Q: The target is an acyltransferase from Pseudomonadota, possibly just one domain: MNRFNPGYFTEDELRDFGIASVGVNVRVARNCTIIGLANISIGDNVRIDGYSTITASGEGFFKLGSYIHLGGHSTILATGGVVMDDFTCISHGVRIYTTSDDYSGEIITNP
The starting binder is a nanobody: QVQLVESGGGLVQPGGSLRLSCAASGFKLSYYDMSWVRQAPGEGFEWVSSIWGNGRTLDGDSAKGRFTTSRDDAKNTLYLQMSNLQPEDTGVYYCATDKFGSKYGRYDSWGQGTQVTVSS
Where do they meet?

A: The binder's CDR1 and CDR2 loops lie along the target's A20–G23 stretch and neighboring residues, including S41, D44 and K63. Every structure and binding change here is computed, not observed. Numbering is sequential along each chain, and replacements are always in the binder. Each variant is compared with the working design, the best so far.

Q: Binder G53 hydrogen-bonds through its backbone to target A20 and S21, while F100 in CDR3 has no steady contact. Is G53N with F100L an upgrade?

A: No, a large predicted downgrade, with no reliable placement on the target. A side chain at 53 may crowd the backbone pairing, though either replacement could contribute.

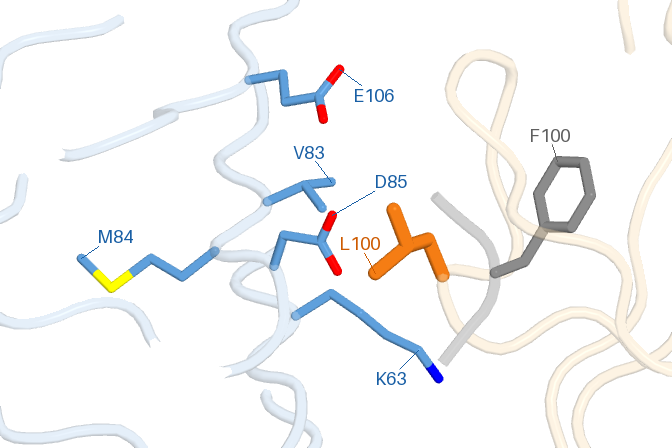
F100L near target K63, V83 and D85, with the old side chain gray, the new orange and target residues blue. In every panel, a dashed line is a polar contact in that particular model; the text goes by what most predictions agree on, which may be fewer bonds.

Q: N54 rests on target A20 and hydrogen-bonds to the A20 and A38 backbones. Tell me whether G53H with N54L binds better or worse.

A: Worse, by prediction, and the binding position becomes uncertain. Both replacements plausibly disturb CDR2's close fit against A20.

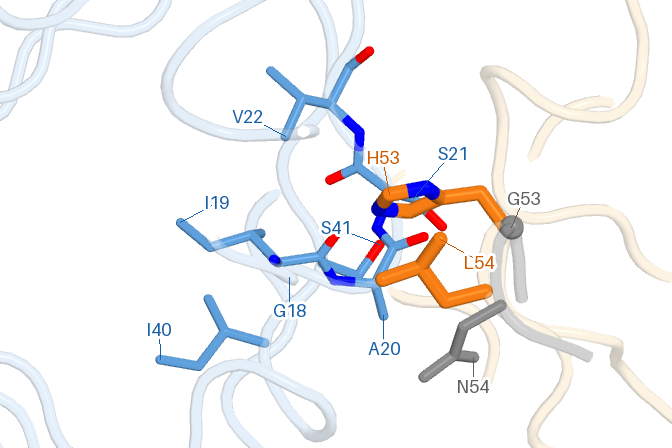
G53H and N54L overlaid on the working design's pose, near target A20 and S21.

Q: Y31 leans on target R15 and pairs with V22's backbone; S102 grazes D85 and D86. Would I regret ordering Y31D with S102Y?

A: Probably; predicted binding worsens, without a dependable pose. Aspartate could attract arginine but lacks the ring's packing surface. S102Y's share is unknown.

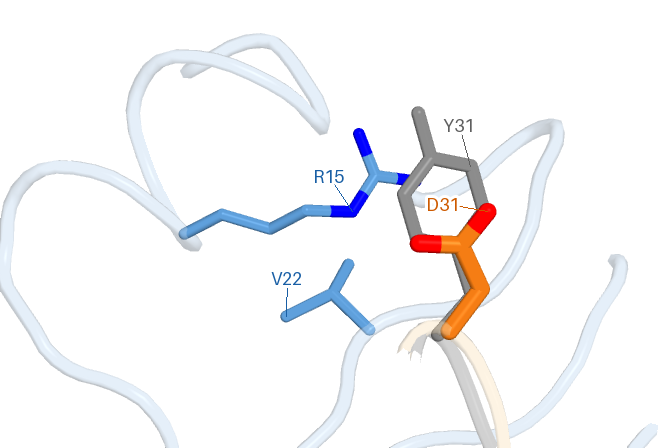
Y31D overlaid on the working design's pose, near target R15 and V22.

Q: Y32 lies against target G23 and D44, hydrogen-bonding to D44. W52 covers a patch including A20, F61 and K63. Does Y32M with W52I weaken binding?

A: Yes, sharply in the model, leaving no clear pose. Losing both rings and the hydroxyl probably costs packing and hydrogen bonding.

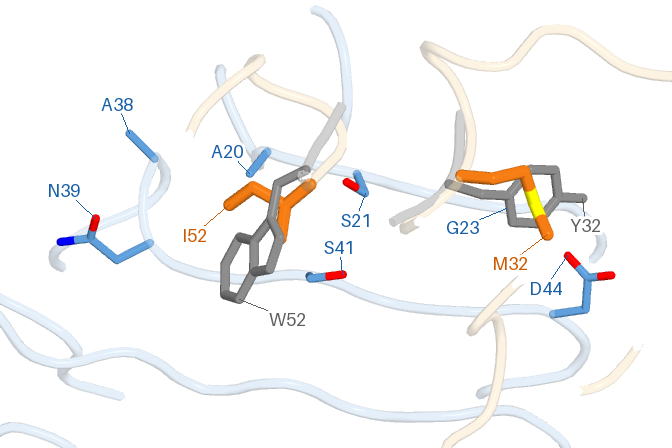
Y32M and W52I overlaid on the working design's pose, near target A20, G23 and D44.

Q: D33 hydrogen-bonds to target S21 and S41 and forms a salt bridge with K63. Assume D33Q comes with Y32R. Is binding predicted to drop?

A: Yes, steeply, and the placement is uncertain. Arginine complements D44's charge but may fit poorly where the ring sits. The two effects cannot be separated.

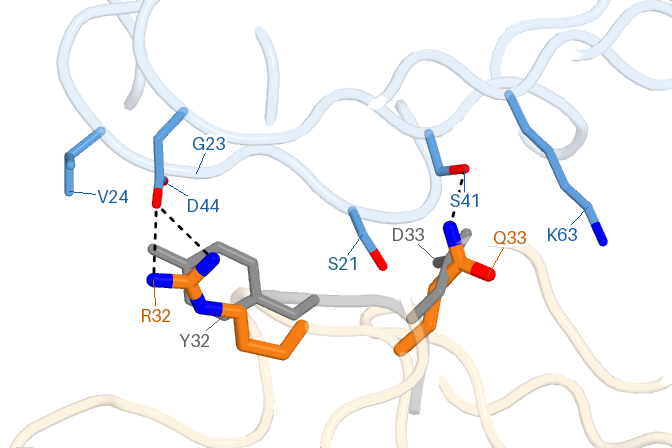
Y32R and D33Q near target S21, D44 and K63.

Q: R56 hydrogen-bonds to target N39 and G60's backbone. Is R56W with G53L an upgrade?

A: No, a major computed downgrade, without a trustworthy pose. Leucine may crowd the backbone contact, and tryptophan is unlikely to reproduce arginine's hydrogen bonds.

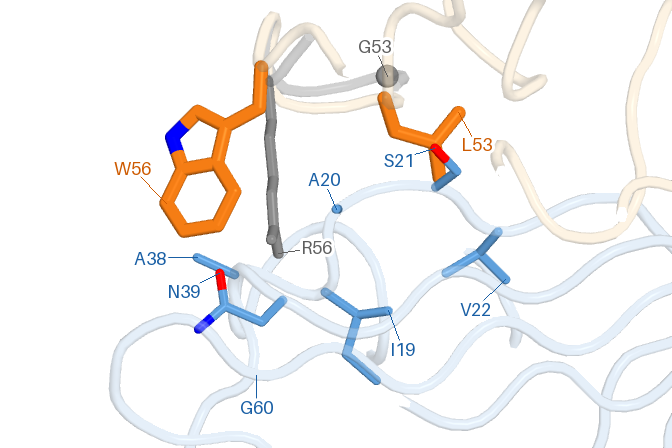
G53L and R56W overlaid on the working design's pose, near target A20, N39 and G60.

Q: Take Y31D with G53L, at the contacts with target R15 and A20. Better or worse?

A: Much worse, the model says, and it finds no convincing placement. Lost packing and added crowding could both contribute.

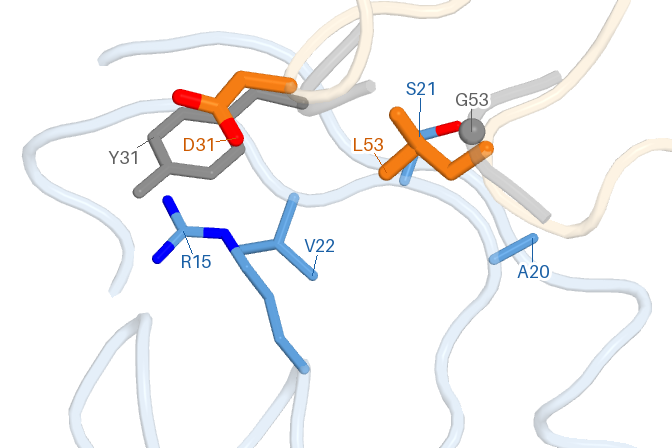
Y31D and G53L overlaid on the working design's pose, near target R15 and A20.

Q: Y32F removes only the hydroxyl from the ring touching target G23 and D44. Would I regret ordering it?

A: Probably; predicted binding falls sharply and the pose becomes unreliable. This single replacement suggests that the hydrogen bond to D44 matters greatly.

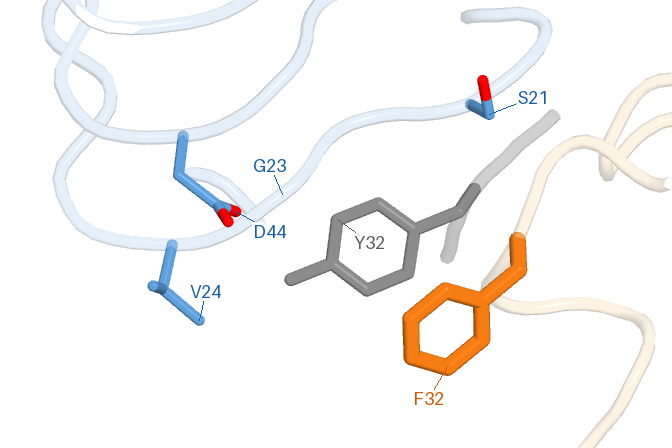
Y32F near target G23 and D44.

Q: K99 only brushes target S66 and D86. Does K99E weaken binding?

A: No, predicted binding looks about level, so the working design stays. Glutamate rests against target K63 without a salt bridge, apparently trading one modest contact for another.

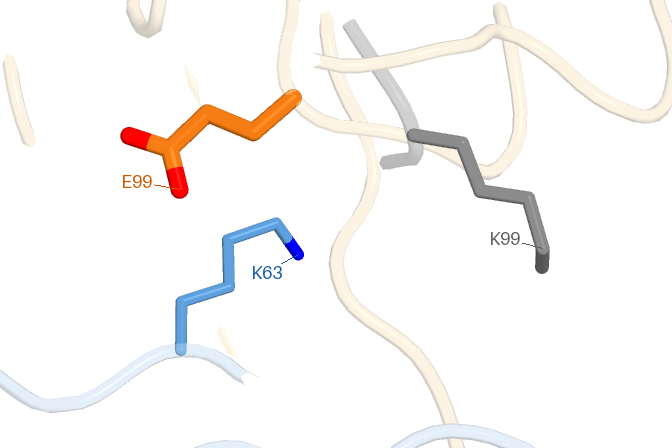
K99E near target K63, with the old binder overlaid on the new pose.

Q: Assume G53F is introduced alone, where glycine meets target A20 and S21. Is binding predicted to drop?

A: Yes, drastically, with no settled pose. Position 53 probably lacks room for a side chain, or needs glycine's backbone flexibility.

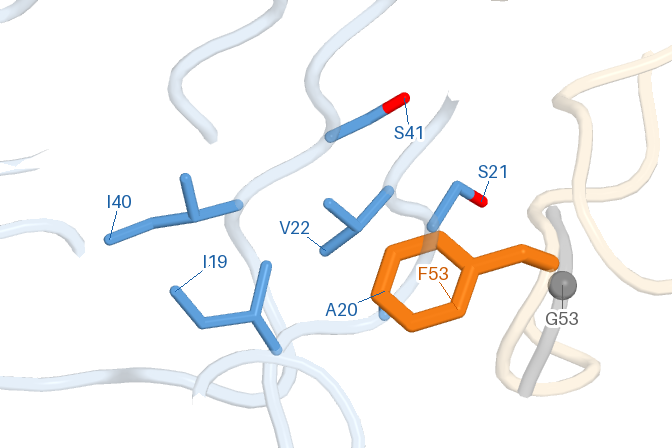
G53F overlaid on the working design's pose, near target A20 and S21.

Q: Is D33Y with R56N an upgrade, changing the partners of target K63 and N39?

A: No, a large predicted downgrade, and the placement is doubtful. Tyrosine may be too bulky at 33, or asparagine too short at 56.

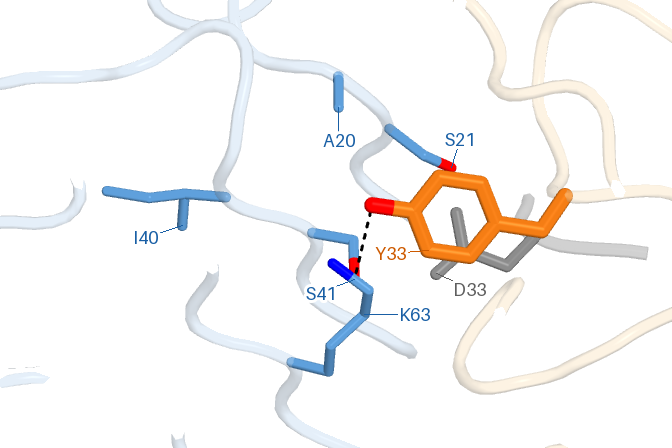
D33Y near target S21, S41 and K63.

Q: Tell me whether Y32T, replacing the ring against target G23 and D44, binds better or worse.

A: Worse in the prediction, with an uncertain pose. Threonine has a hydroxyl but probably cannot reach D44.

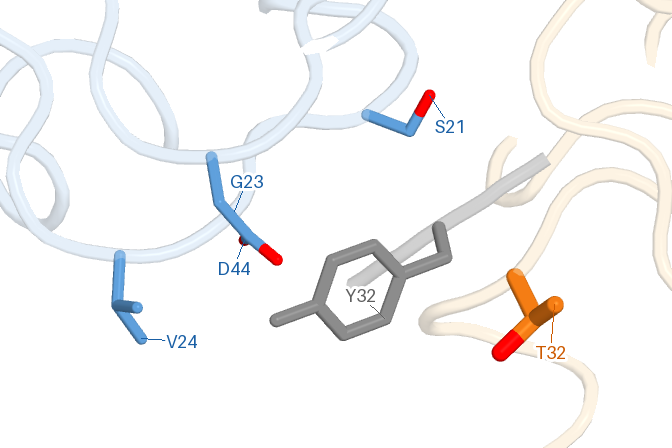
Y32T near target G23 and D44.

Q: Would I regret ordering D33I, at the contact with target S21, S41 and K63?

A: No, it improves predicted binding and becomes the working design. Isoleucine only grazes the serines, and the binder shifts. Y31 gains packing on target V24 and a backbone bond to G23, and K99 forms a salt bridge with D86. W52 loses contact with N39 and S41, and N54 loses its bond to A38. The new seating seems to outweigh the lost polar contacts.

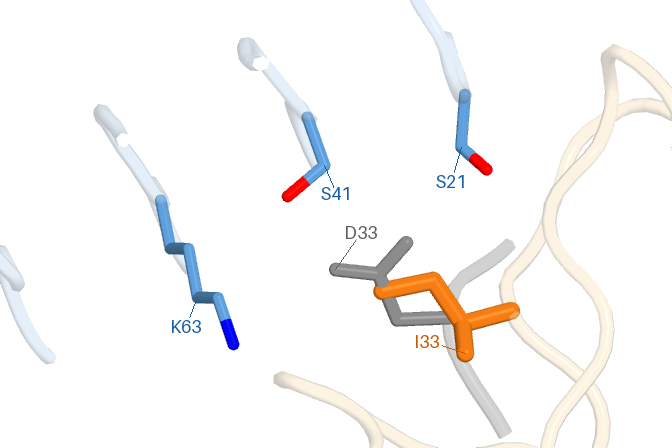
D33I near target S21, S41 and K63.

Q: W52 now rests on target A20, and Y104 has no steady contact. Does W52Y with Y104F weaken binding?

A: No, it strengthens predicted binding, and both are carried forward. Y52 keeps A20 and hydrogen-bonds to target K63, while F104 packs against F61, K63 and V83. That largely nonpolar patch plausibly suits phenylalanine, but neither replacement gets sole credit.

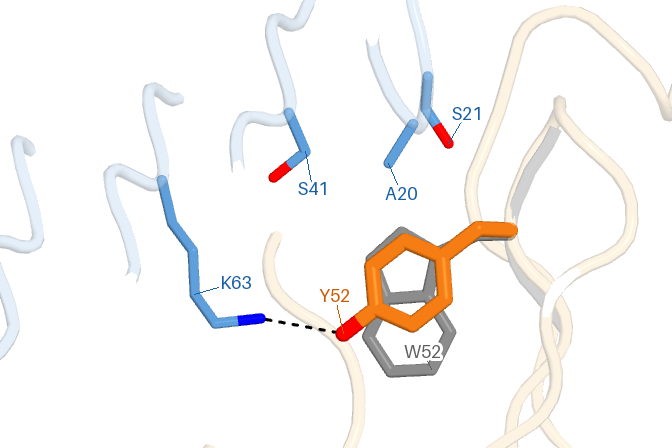
W52Y near target A20 and K63.

Q: Y31 now lies against target R15 and V24. Assume Y31K is introduced. Is binding predicted to drop?

A: Yes, heavily, with no dependable placement. Since variants with aspartate here also fare badly, losing the ring seems a likelier cause than the particular charge.

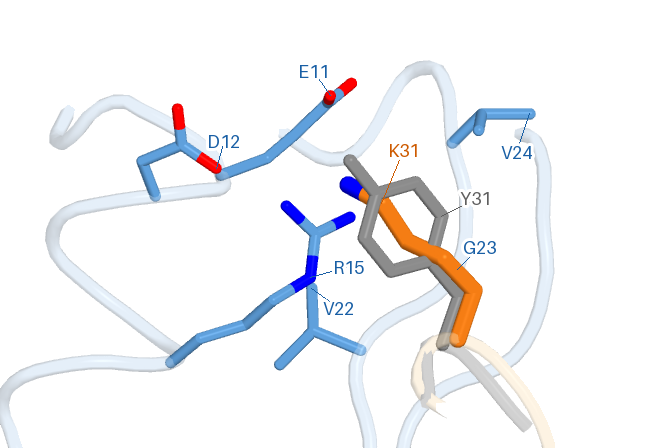
Y31K overlaid on the working design's pose, near target R15 and V24.

Q: Y32 still bonds to target D44, and R106 forms salt bridges with D85 and D86. Is Y32K with R106K an upgrade?

A: No, a predicted downgrade. K32 forms a salt bridge with D44 but loses the G23 packing, and K106 holds only D85. Charge alone seems not to replace tyrosine's ring or arginine's broader reach.

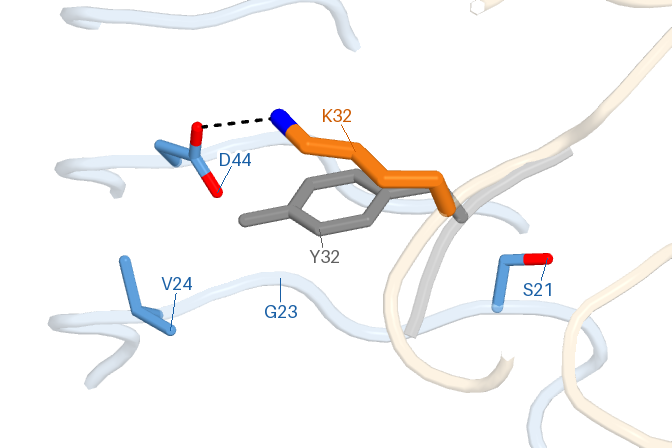
Y32K near target G23 and D44.

Q: G53 still bonds to target A20 and S21. Does G53L alone bind better or worse?

A: Far worse, as modelled, without a credible pose. The reseated binder apparently still needs glycine here.

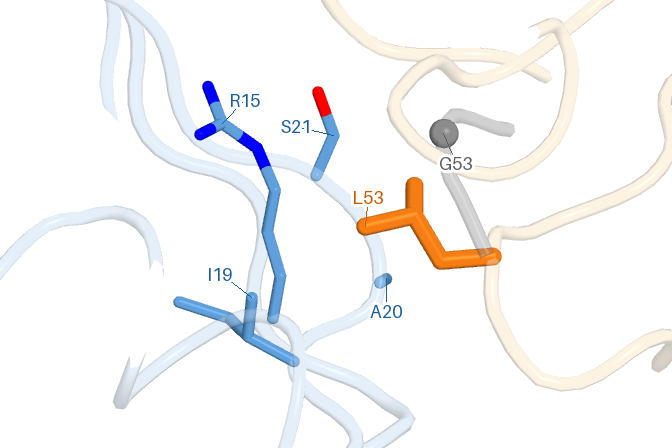
G53L near target A20 and S21.

Q: Neither S102 nor G105 now touches the target steadily. Would I regret ordering S102G with G105M?

A: No, predicted binding improves, and both join the working design. Neither gains a steady contact, and binder D108 comes near the like-charged target D86. The contacts don't explain the gain; a change in CDR3 shape is one possibility.

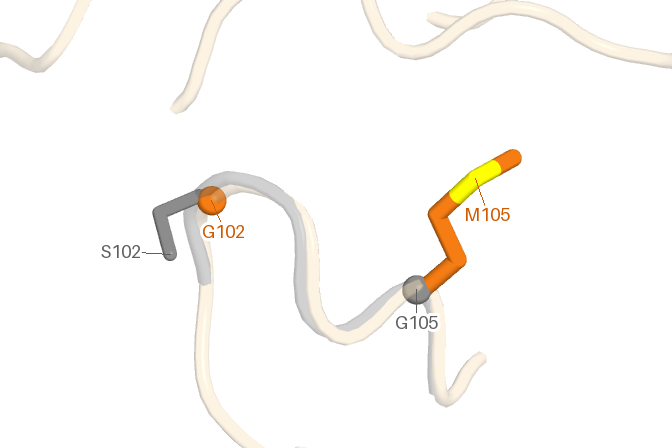
S102G and G105M, with no target residue close enough to draw.

Q: Y31 packs against target R15 and V24. F100 now bonds through its backbone to K63 and lies against K63, V83 and D85. Does Y31Q with F100T weaken binding?

A: Yes, greatly in the prediction, and the pose becomes uncertain. Both replacements remove a packing ring, so either could be responsible.

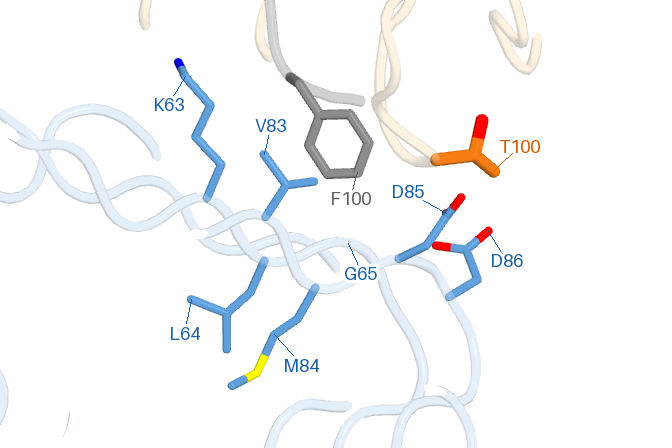
F100T overlaid on the working design's pose, near target K63, V83 and D85.

Q: Which design is best overall?

A: The one carrying D33I, W52Y, S102G, Y104F and G105M. It has a confidently modelled interface and is predicted to bind far better than the start.
Its sequence: QVQLVESGGGLVQPGGSLRLSCAASGFKLSYYIMSWVRQAPGEGFEWVSSIYGNGRTLDGDSAKGRFTTSRDDAKNTLYLQMSNLQPEDTGVYYCATDKFGGKFMRYDSWGQGTQVTVSS

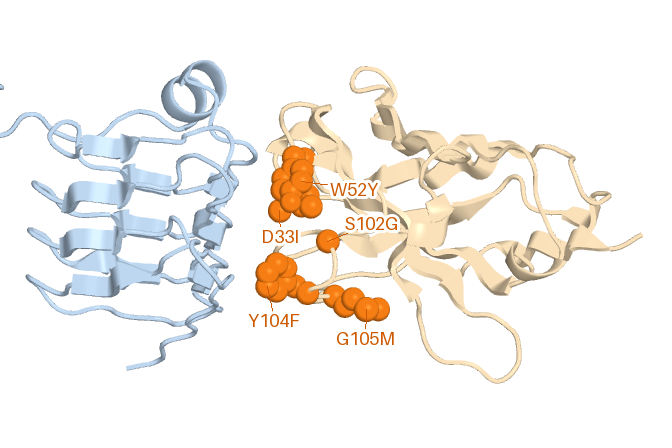
The final complex, with the target pale blue, the binder pale orange and changed side chains as orange spheres.

Q: What does this target want from a binder?

A: The predictions favor glycine at binder position 53, with N54 beside it, for backbone pairing with target A20. They favor tyrosine at 31 against R15 and V24, and at 32, where the hydroxyl reaches D44. Isoleucine is preferred to aspartate at 33.

In the best model, binder Y52, F100 and F104 gather around target K63, the phenylalanines also covering V83, while K99 and R106 meet the acidic D86 and D85. The support for 52, 100, 104 and 106 comes from paired replacements, as does the unexplained benefit of G102 with M105.

The predictions argue against adding a side chain at 53, removing the hydroxyl at 32, or trading the rings at 31 and 32 for charged residues, even ones that complement the target.